# Substitutions in a nanobody against an XRE family regulator

The target is an XRE family transcriptional regulator from Bacillota: MSGVRNEKMYQLRLKMGLSQRQVAEAVGISQSSYAMIEGGHRHPRKEVEKKLADFFGVTVDELFFGRDNHGSRLEEGEPEGGGGGARGSPGD

The starting nanobody, numbered sequentially along its chain: QLQLVESGGGLVQAGGSLRLSCTASGSYVLIGWFRQGPGKEREFVAVINAYGGSPYYADSVKGRFTISRDNAKNTLYLQMNSLKSEDTAVYYCAAKPPGGWYEFVWGKGTRVTVSS

Predicted structure:
């Protein structure tokens, strides 16, 4: 279990006084799927991503991608500059 | 500064209808209705995104309640039909101001009592 709870989504849900079931029903996904998304164990596909952001009144960037760190930090891509570096720069 | 004023609460018989209003004195990105029944925690009723998305409803009110907006008056409405005693609550208007924060501004509430 390597996910990190999506703290902004969690706090938004709590501030609205909502259960996970209520959010899941509102955006048309299962409660277990919502729990996995809020818990940071699953990233939703684009349709659900947009519905959640719209439901909570925030942008997708604010909700999922740490936009409040001014947009240049990507959690998944940058630490993996790894062993194939000889091919990474000039390509494609 | 965003302020919210609710009105339209009252006493109504089961099966009846009532319309709530919430006038906002500022900008928001999300606005909706919440309620707190006797001895219960506050719960979600309906919300709408200010940018024209579809409204979202709690399962307990789907098909009976309709949320709508009058943008010229900056006013949110909740049309409540087929009311049940379980709908008895103080109804709160709440809105999220612009700016990406997870803070909500809350109105003072308007009481709805559904008699059987």
């Amino acid at each position: 279990m390597s996910g990190v709870r999506n703290e902004k989504m969690y706090q938004l849900r709590l501030k609205m006084g909502l259960s996970q079931r209520q959010v899941a029903e509102a955006v048309g996904i299962s409660q277990s799927s919502y729990a996995m998304i809020e818990g940071g164990h699953r990233h939703p596909r684009k349709e659900v991503e947009k519905k959640l952001a719209d439901f909570f009144g925030v942008t997708v960037d604010e909700l999922f991608f740490g936009r409040d760190n001014h947009g240049s930090r990507l959690e998944e891509g940058e630490p993996e500059g790894g062993g194939g570096g000889a091919r990474g720069s000039p390509g494609d | 500064q965003l302020q919210l004023v609710e009105s339209g609460g009252g006493l109504v018989q089961a099966g009846g209808s009532l319309r709530l209003s919430c006038t906002a004195s500022g900008s928001y990105v999300l606005i909706g209705w919440f309620r707190q029944g006797p001895g219960k925690e506050r719960e979600f009723v309906a919300v709408i995104n200010a940018y024209g998305g579809s409204p979202y409803y709690a399962d307990s009110v789907k098909g009976r309640f309709t949320i709508s907006r009058d943008n010229a008056k900056n006013t949110l409405y909740l049309q409540m039909n087929s009311l049940k005693s379980e709908d008895t609550a103080v109804y709160y208007c709440a809105a999220k101001p612009p700016g990406g924060w997870y803070e909500f501004v809350w109105g003072k509430g308007t009481r709805v009592t559904v008699s059987s």

All structures and changes in binding described here are computed predictions, not measurements.

## 1. V47Y/N49Y/Y102V

With V47Y/N49Y/Y102V, predicted affinity decreases relative to the starting nanobody, our initial working design. Before the change, binder Val47 rests on target Phe55, Asn49 grazes target Asp54 and Gly57, and Tyr102 lies along the target's helical Lys8, Gln11, Leu12 and Lys15. The mutant cannot be placed reliably on the target, so no single substitution can be blamed.

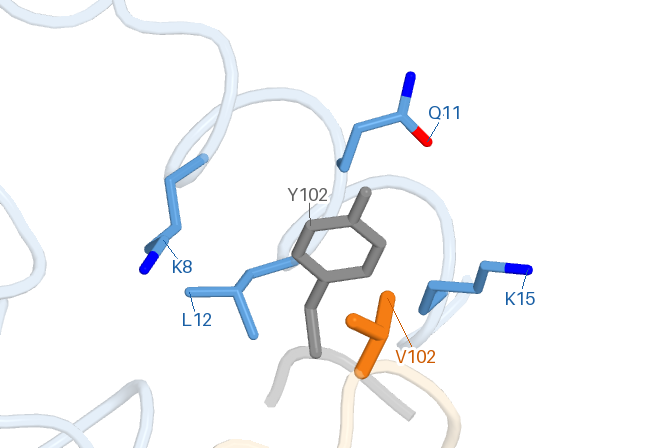
Y102V is overlaid on the earlier pose near target Lys8, Gln11, Leu12 and Lys15, with the old side chain gray, the new one orange and target residues blue. Dashes in these pictures mark polar contacts in a single prediction; the text counts only contacts that most of the models share.

## 2. V47Y/G100D/F104M

V47Y/G100D/F104M also decreases predicted affinity. In the working design, binder Val47 meets target Phe55, Phe104 covers target Lys15 and Met16, and Gly100 has no stable partner. The mutant's pose is again uncertain. V47Y, shared with mutant 1, is a suspect, but neither mutant isolates it.

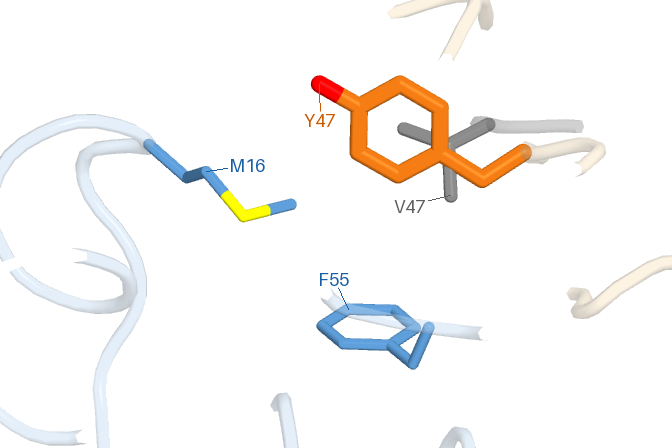
V47Y is shown with target Met16 and Phe55.

## 3. V29I/W101D/F104M

Predicted affinity is essentially unchanged by V29I/W101D/F104M, and the mutant is not kept. Binder Ile29 brushes target Gly57 as valine did, Asp101 gives up tryptophan's marginal contact with target Leu12, and Met104 takes over the packing on target Lys15 and Met16. Binder Glu103 also gains a salt bridge to target Lys15. The substitutions may each be neutral, or their effects may cancel.

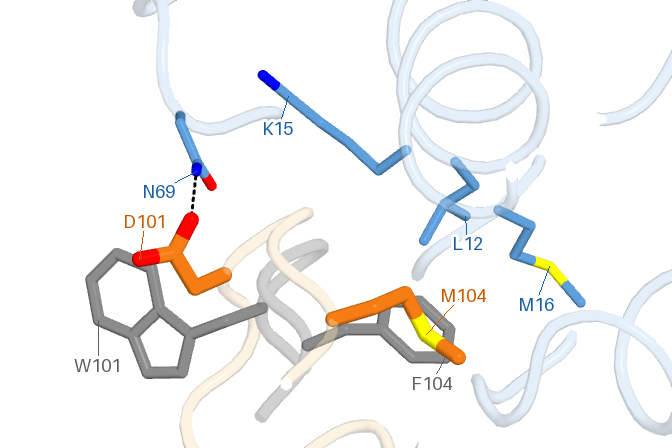
W101D and F104M appear with target Leu12, Lys15 and Met16.

## 4. G100P/W101E/F104M

For G100P/W101E/F104M, predicted affinity decreases. Binder Gly100 and Trp101 contribute little direct contact beforehand, and the mutant has no dependable pose, so contacts do not explain the loss. Replacing flexible glycine with rigid proline may distort the binder loop that carries Tyr102.

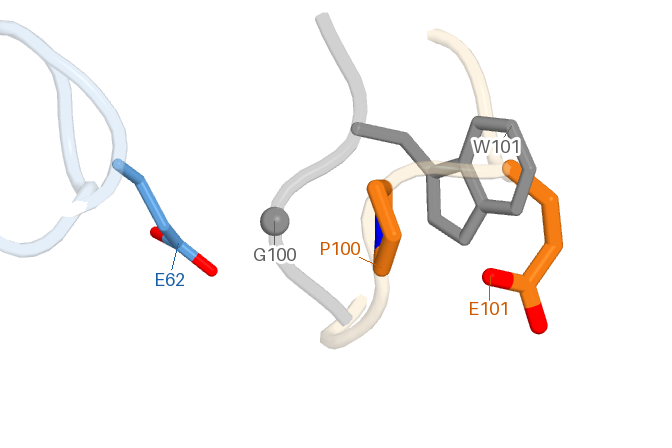
G100P and W101E are overlaid on the earlier pose, with target Glu62 drawn.

## 5. Y56G

Y56G decreases predicted affinity. The ring of binder Tyr56 sits against target Ala26, Val27 and Phe55, a nonpolar patch formed by helical residues. Glycine has no side chain to cover that patch, which probably explains why the mutant finds no well-defined placement.

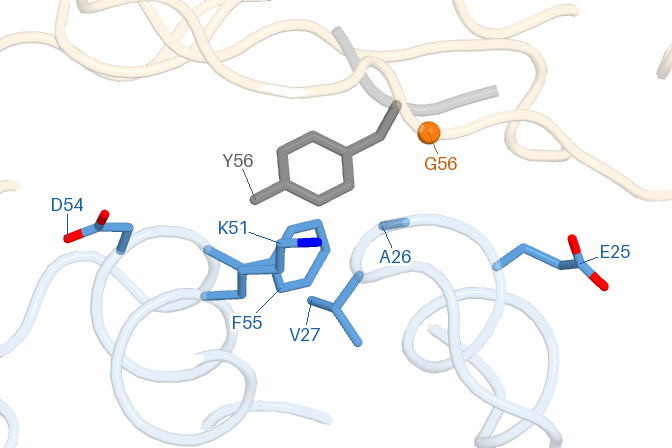
Y56G is shown with target Ala26, Val27, Lys51, Asp54 and Phe55.

## 6. F104M

On its own, F104M increases predicted affinity, and this mutant becomes the working design. Binder Met104 touches the same target residues as phenylalanine did, Lys15 and Met16. Its flexible, unbranched chain may fit them more closely than a rigid ring can. In mutants 2 to 4, the accompanying substitutions apparently mask this benefit.

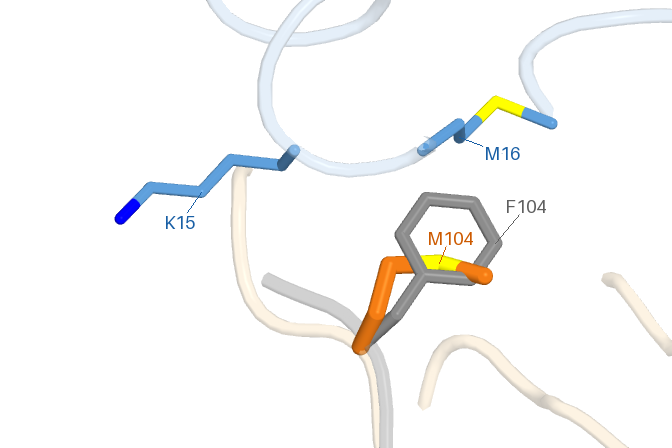
F104M is shown near target Lys15 and Met16, with the old binder overlaid on the new pose.

## 7. Y102P

Predicted affinity decreases with Y102P. Binder Pro102 still meets target Gln11, Leu12 and Lys15 but no longer reaches Lys8. The nanobody shifts, bringing its Lys96 against target Leu12. Proline offers less surface than tyrosine and restricts the backbone, and either property could account for the loss.

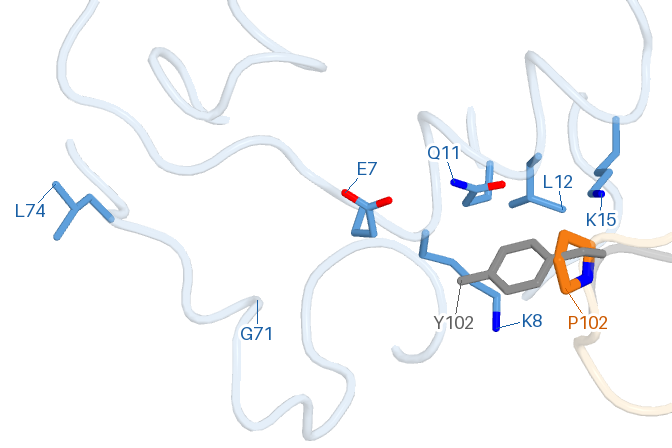
Y102P appears with target Lys8, Gln11, Leu12 and Lys15.

## 8. N49L

N49L brings a large decrease in predicted affinity. In the current working design, binder Asn49 forms a hydrogen bond to the backbone of target Asp54. Leucine is similar in size, but its side chain cannot make that bond, and the mutant has no reliable pose. This suggests that a purely nonpolar group is poorly suited to this polar, acidic spot.

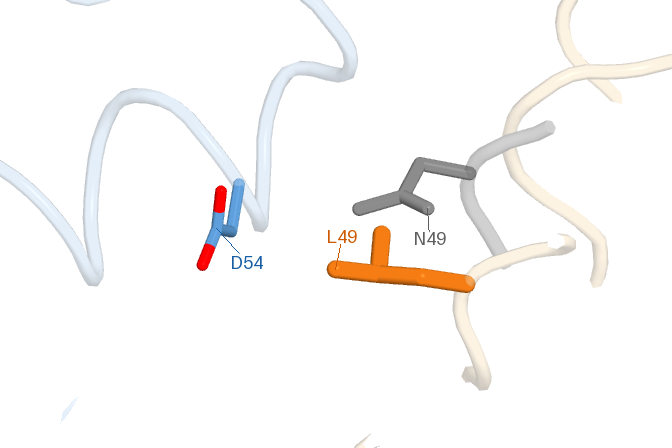
N49L is shown beside target Asp54.

## 9. N49K/Y56F/Y102H

With N49K/Y56F/Y102H, predicted affinity increases, and all three substitutions are carried forward. Binder Lys49 trades the backbone hydrogen bond for packing and a salt bridge with target Asp54. Binder Phe56 stays against target Lys51, Asp54 and Phe55, but loses tyrosine's contacts with target Ala26 and Val27 and its hydrogen bond to the Lys51 backbone. Binder His102 retains only target Lys15.

The new charge pair is the most plausible source of the gain, since the other positions lose contacts, but this mutant cannot separate their contributions.

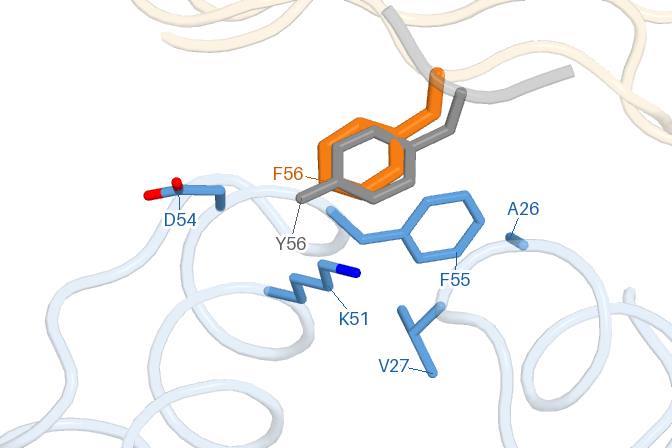
Y56F is drawn with target Ala26, Val27, Lys51, Asp54 and Phe55.

## 10. G52S/K96R/H102Y

G52S/K96R/H102Y increases predicted affinity and becomes the working design. Where binder Lys96 rested on target Gly57, Arg96 donates a hydrogen bond to the backbone of target Phe56. The restored Tyr102 spreads over target Gln11, Leu12 and Lys15, while binder position 52 has no persistent contact as either glycine or serine.

Elsewhere, binder Leu30 gains target Met16, and binder Trp101 leaves target Leu12. The hydrogen bond and the broader ring may both help, though neither is tested alone.

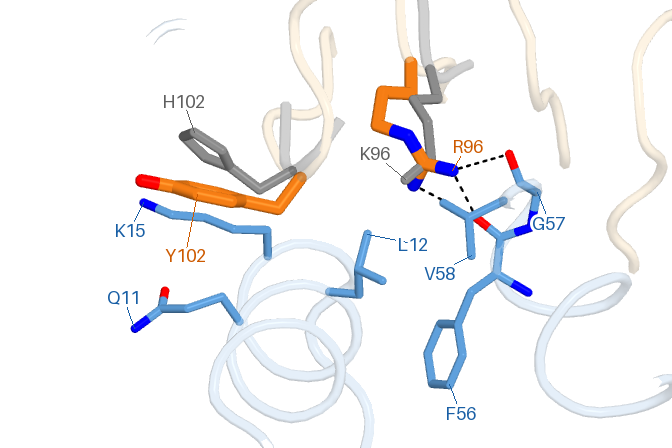
H102Y and K96R appear with target Gln11, Leu12, Lys15, Phe56 and Gly57.

## 11. L30V/R96Y/Y102L

Predicted affinity decreases sharply for L30V/R96Y/Y102L. All three replaced residues engage the target: binder Leu30 lies on target Met16, Phe56 and Gly57, Arg96 bonds to the target backbone, and Tyr102 covers the helix around target Leu12. The mutant cannot be positioned with confidence. Shorter side chains and the missing guanidinium group could each contribute.

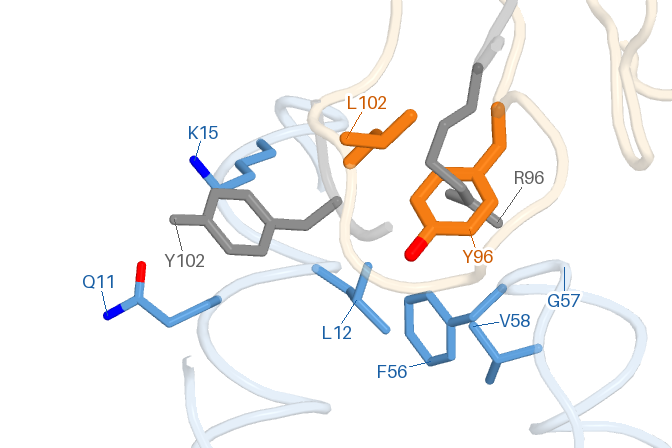
R96Y and Y102L are shown with target Gln11, Leu12, Lys15, Phe56 and Gly57.

## 12. F56L

F56L decreases predicted affinity. Binder Leu56 keeps target Asp54 and Phe55 but loses Lys51, and binder Leu30 parts from target Met16. Hydrophobicity alone thus seems insufficient. Together with Y56G, this points to a need for a broad aromatic surface.

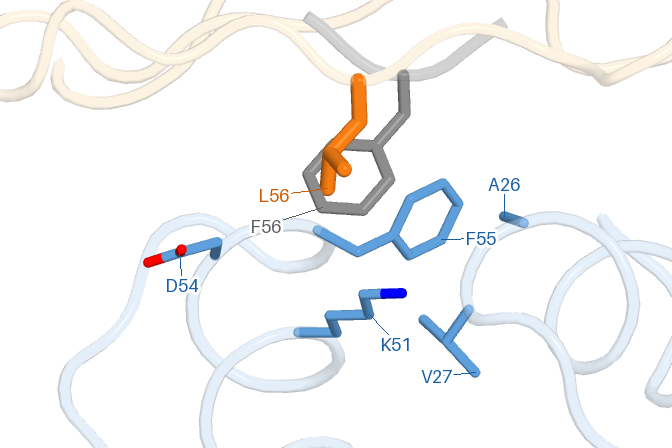
F56L is drawn with target Lys51, Asp54 and Phe55.

## 13. M104V

With M104V, predicted affinity decreases. Binder Val104 touches target Lys15 but not Met16, and a new contact between binder Arg96 and target Leu12 does not compensate. Short, branched valine probably lacks the reach. Methionine may do better than both valine and phenylalanine because it combines length with flexibility.

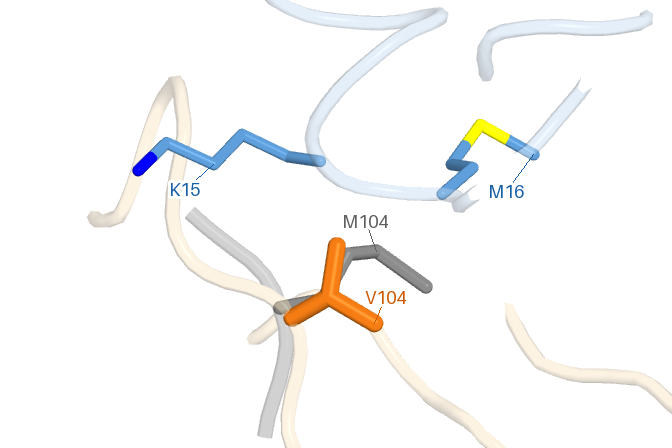
M104V appears beside target Lys15 and Met16.

## 14. F56Y/W101P/Y102R

F56Y/W101P/Y102R produces a steep decrease in predicted affinity. Binder Tyr56 keeps the partners that phenylalanine had. Pro101 meets target Lys8 and Leu12, where tryptophan met Lys8 and Arg87, and Arg102 only skims target Lys15. The pose moves, and binder Phe34 and Trp106 both lose target Met16.

The loop substitutions are the likelier causes, since proline constrains the backbone and arginine brings positive charge to a lysine-bearing helix, but neither is isolated here.

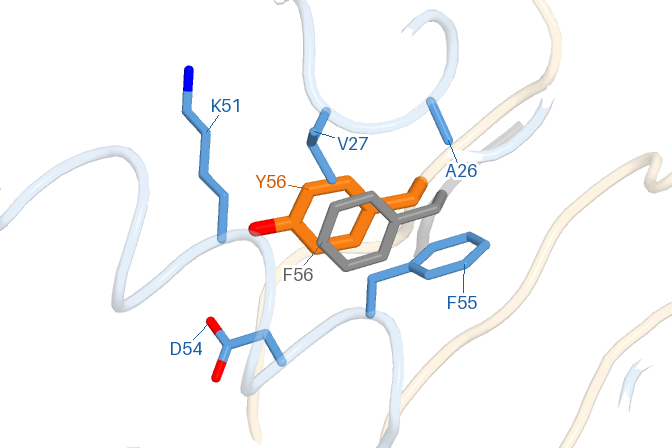
F56Y is shown with target Lys51, Asp54 and Phe55.

## 15. K49Y

Predicted affinity decreases with K49Y. Binder Tyr49 preserves the packing on target Asp54 and Gly57 and adds Val58, but it cannot form the salt bridge to Asp54. In this setting, the charge pair appears to be worth more than the extra packing.

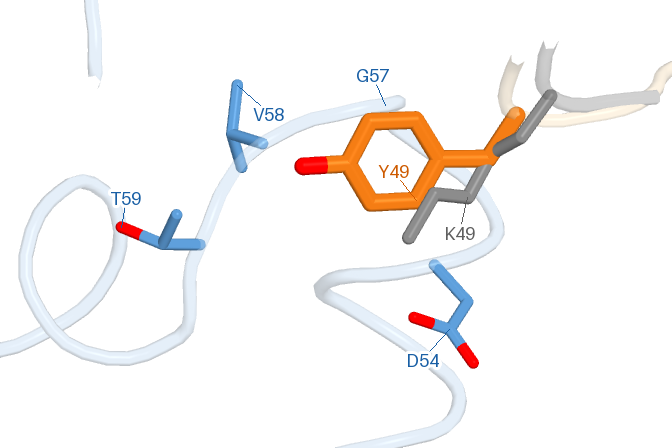
K49Y is drawn with target Asp54, Gly57 and Val58.

## 16. V47Y

V47Y alone greatly decreases predicted affinity. Binder Tyr47 still rests on target Phe55 and even adds hydrogen bonds to the backbone of target Asp54 and Phe55. However, the nanobody shifts, and its Leu30 loses target Met16, Phe56 and Gly57.

The ring is probably too bulky for the space valine fills, which fits mutants 1 and 2 as well. A substitution can gain local contacts while disrupting the interface elsewhere.

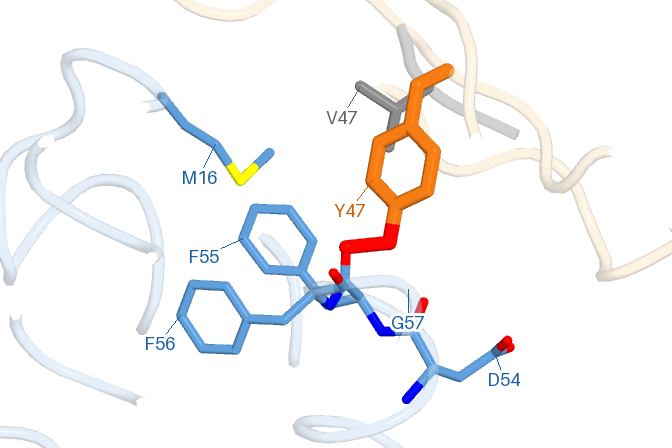
V47Y is shown with target Met16, Asp54, Phe55, Phe56 and Gly57, with the old binder overlaid on the new pose.

## 17. V29N/K49Y/W101L

Predicted affinity holds about level with V29N/K49Y/W101L, so the working design stays. Binder Asn29 remains at the fringe of target Gly57. Tyr49 again exchanges the salt bridge for contact with target Val58, and Leu101 leaves target Lys8 and Arg87 for a faint touch on Leu12.

Because K49Y alone is unfavorable, the other substitutions may offset it, although the contacts do not show how.

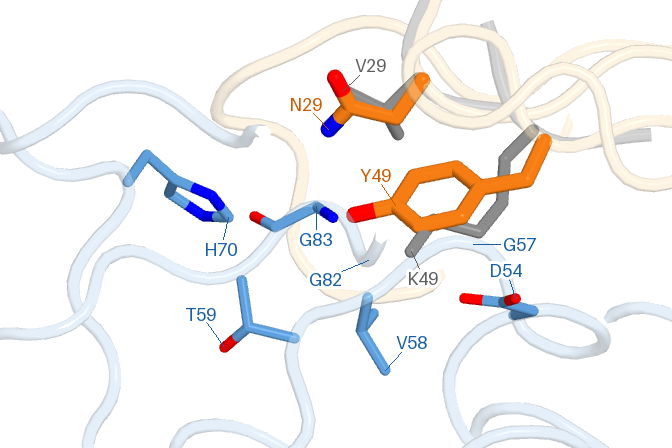
K49Y and V29N appear with target Asp54, Gly57 and Val58, with the old binder overlaid on the new pose.

## 18. L30R/K49V/R96W

For L30R/K49V/R96W, predicted affinity decreases by a wide margin, and no trustworthy pose emerges. Binder Arg30 introduces charge where leucine met the nonpolar target Met16 and Phe56. Val49 cannot pair with the charge of target Asp54, and bulky Trp96 replaces the arginine that bonded to the target backbone. Any of these could be responsible.

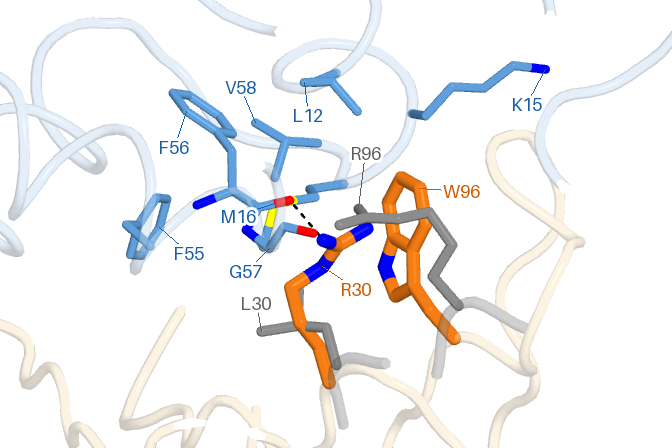
L30R and R96W are drawn with target Leu12, Met16, Phe56 and Gly57.

## The final design and what the target wants

Mutant 10 is the best design overall. It carries N49K/G52S/Y56F/K96R/F104M, its predicted affinity is far above that of the start, and its interface is modelled with moderate confidence.

Its sequence is: QLQLVESGGGLVQAGGSLRLSCTASGSYVLIGWFRQGPGKEREFVAVIKAYSGSPFYADSVKGRFTISRDNAKNTLYLQMNSLKSEDTAVYYCAARPPGGWYEMVWGKGTRVTVSS

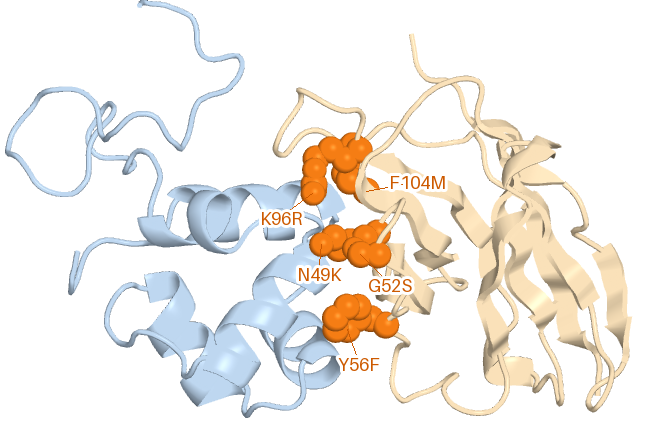
The whole final complex has the target in pale blue and the binder in pale orange, with side chains that differ from the start as orange spheres.

Along the target helix bearing Leu12, Lys15 and Met16, the predictions favor tyrosine at binder position 102 and a long, flexible, nonpolar methionine at 104. Binder Glu103 pairs with target Lys15, while binder Leu30, Phe34 and Trp106 gather around target Met16.

Around target Asp54 and Phe55, they favor a compact valine at binder position 47 and an aromatic ring at 56, with binder Phe44 adding nonpolar packing. Position 49 is best served by a side chain that can bond with target Asp54, with lysine the leading choice, though tyrosine is tolerated in one combination. Binder Arg96 supplies a hydrogen bond to the target backbone, but its separate value, like that of Leu30, is untested. Binder positions 29 and 101 appear more permissive.

The predictions argue against a bulky ring at binder position 47, leucine at 49, smaller nonaromatic residues at 56, proline at 102 and a short, branched side chain at 104.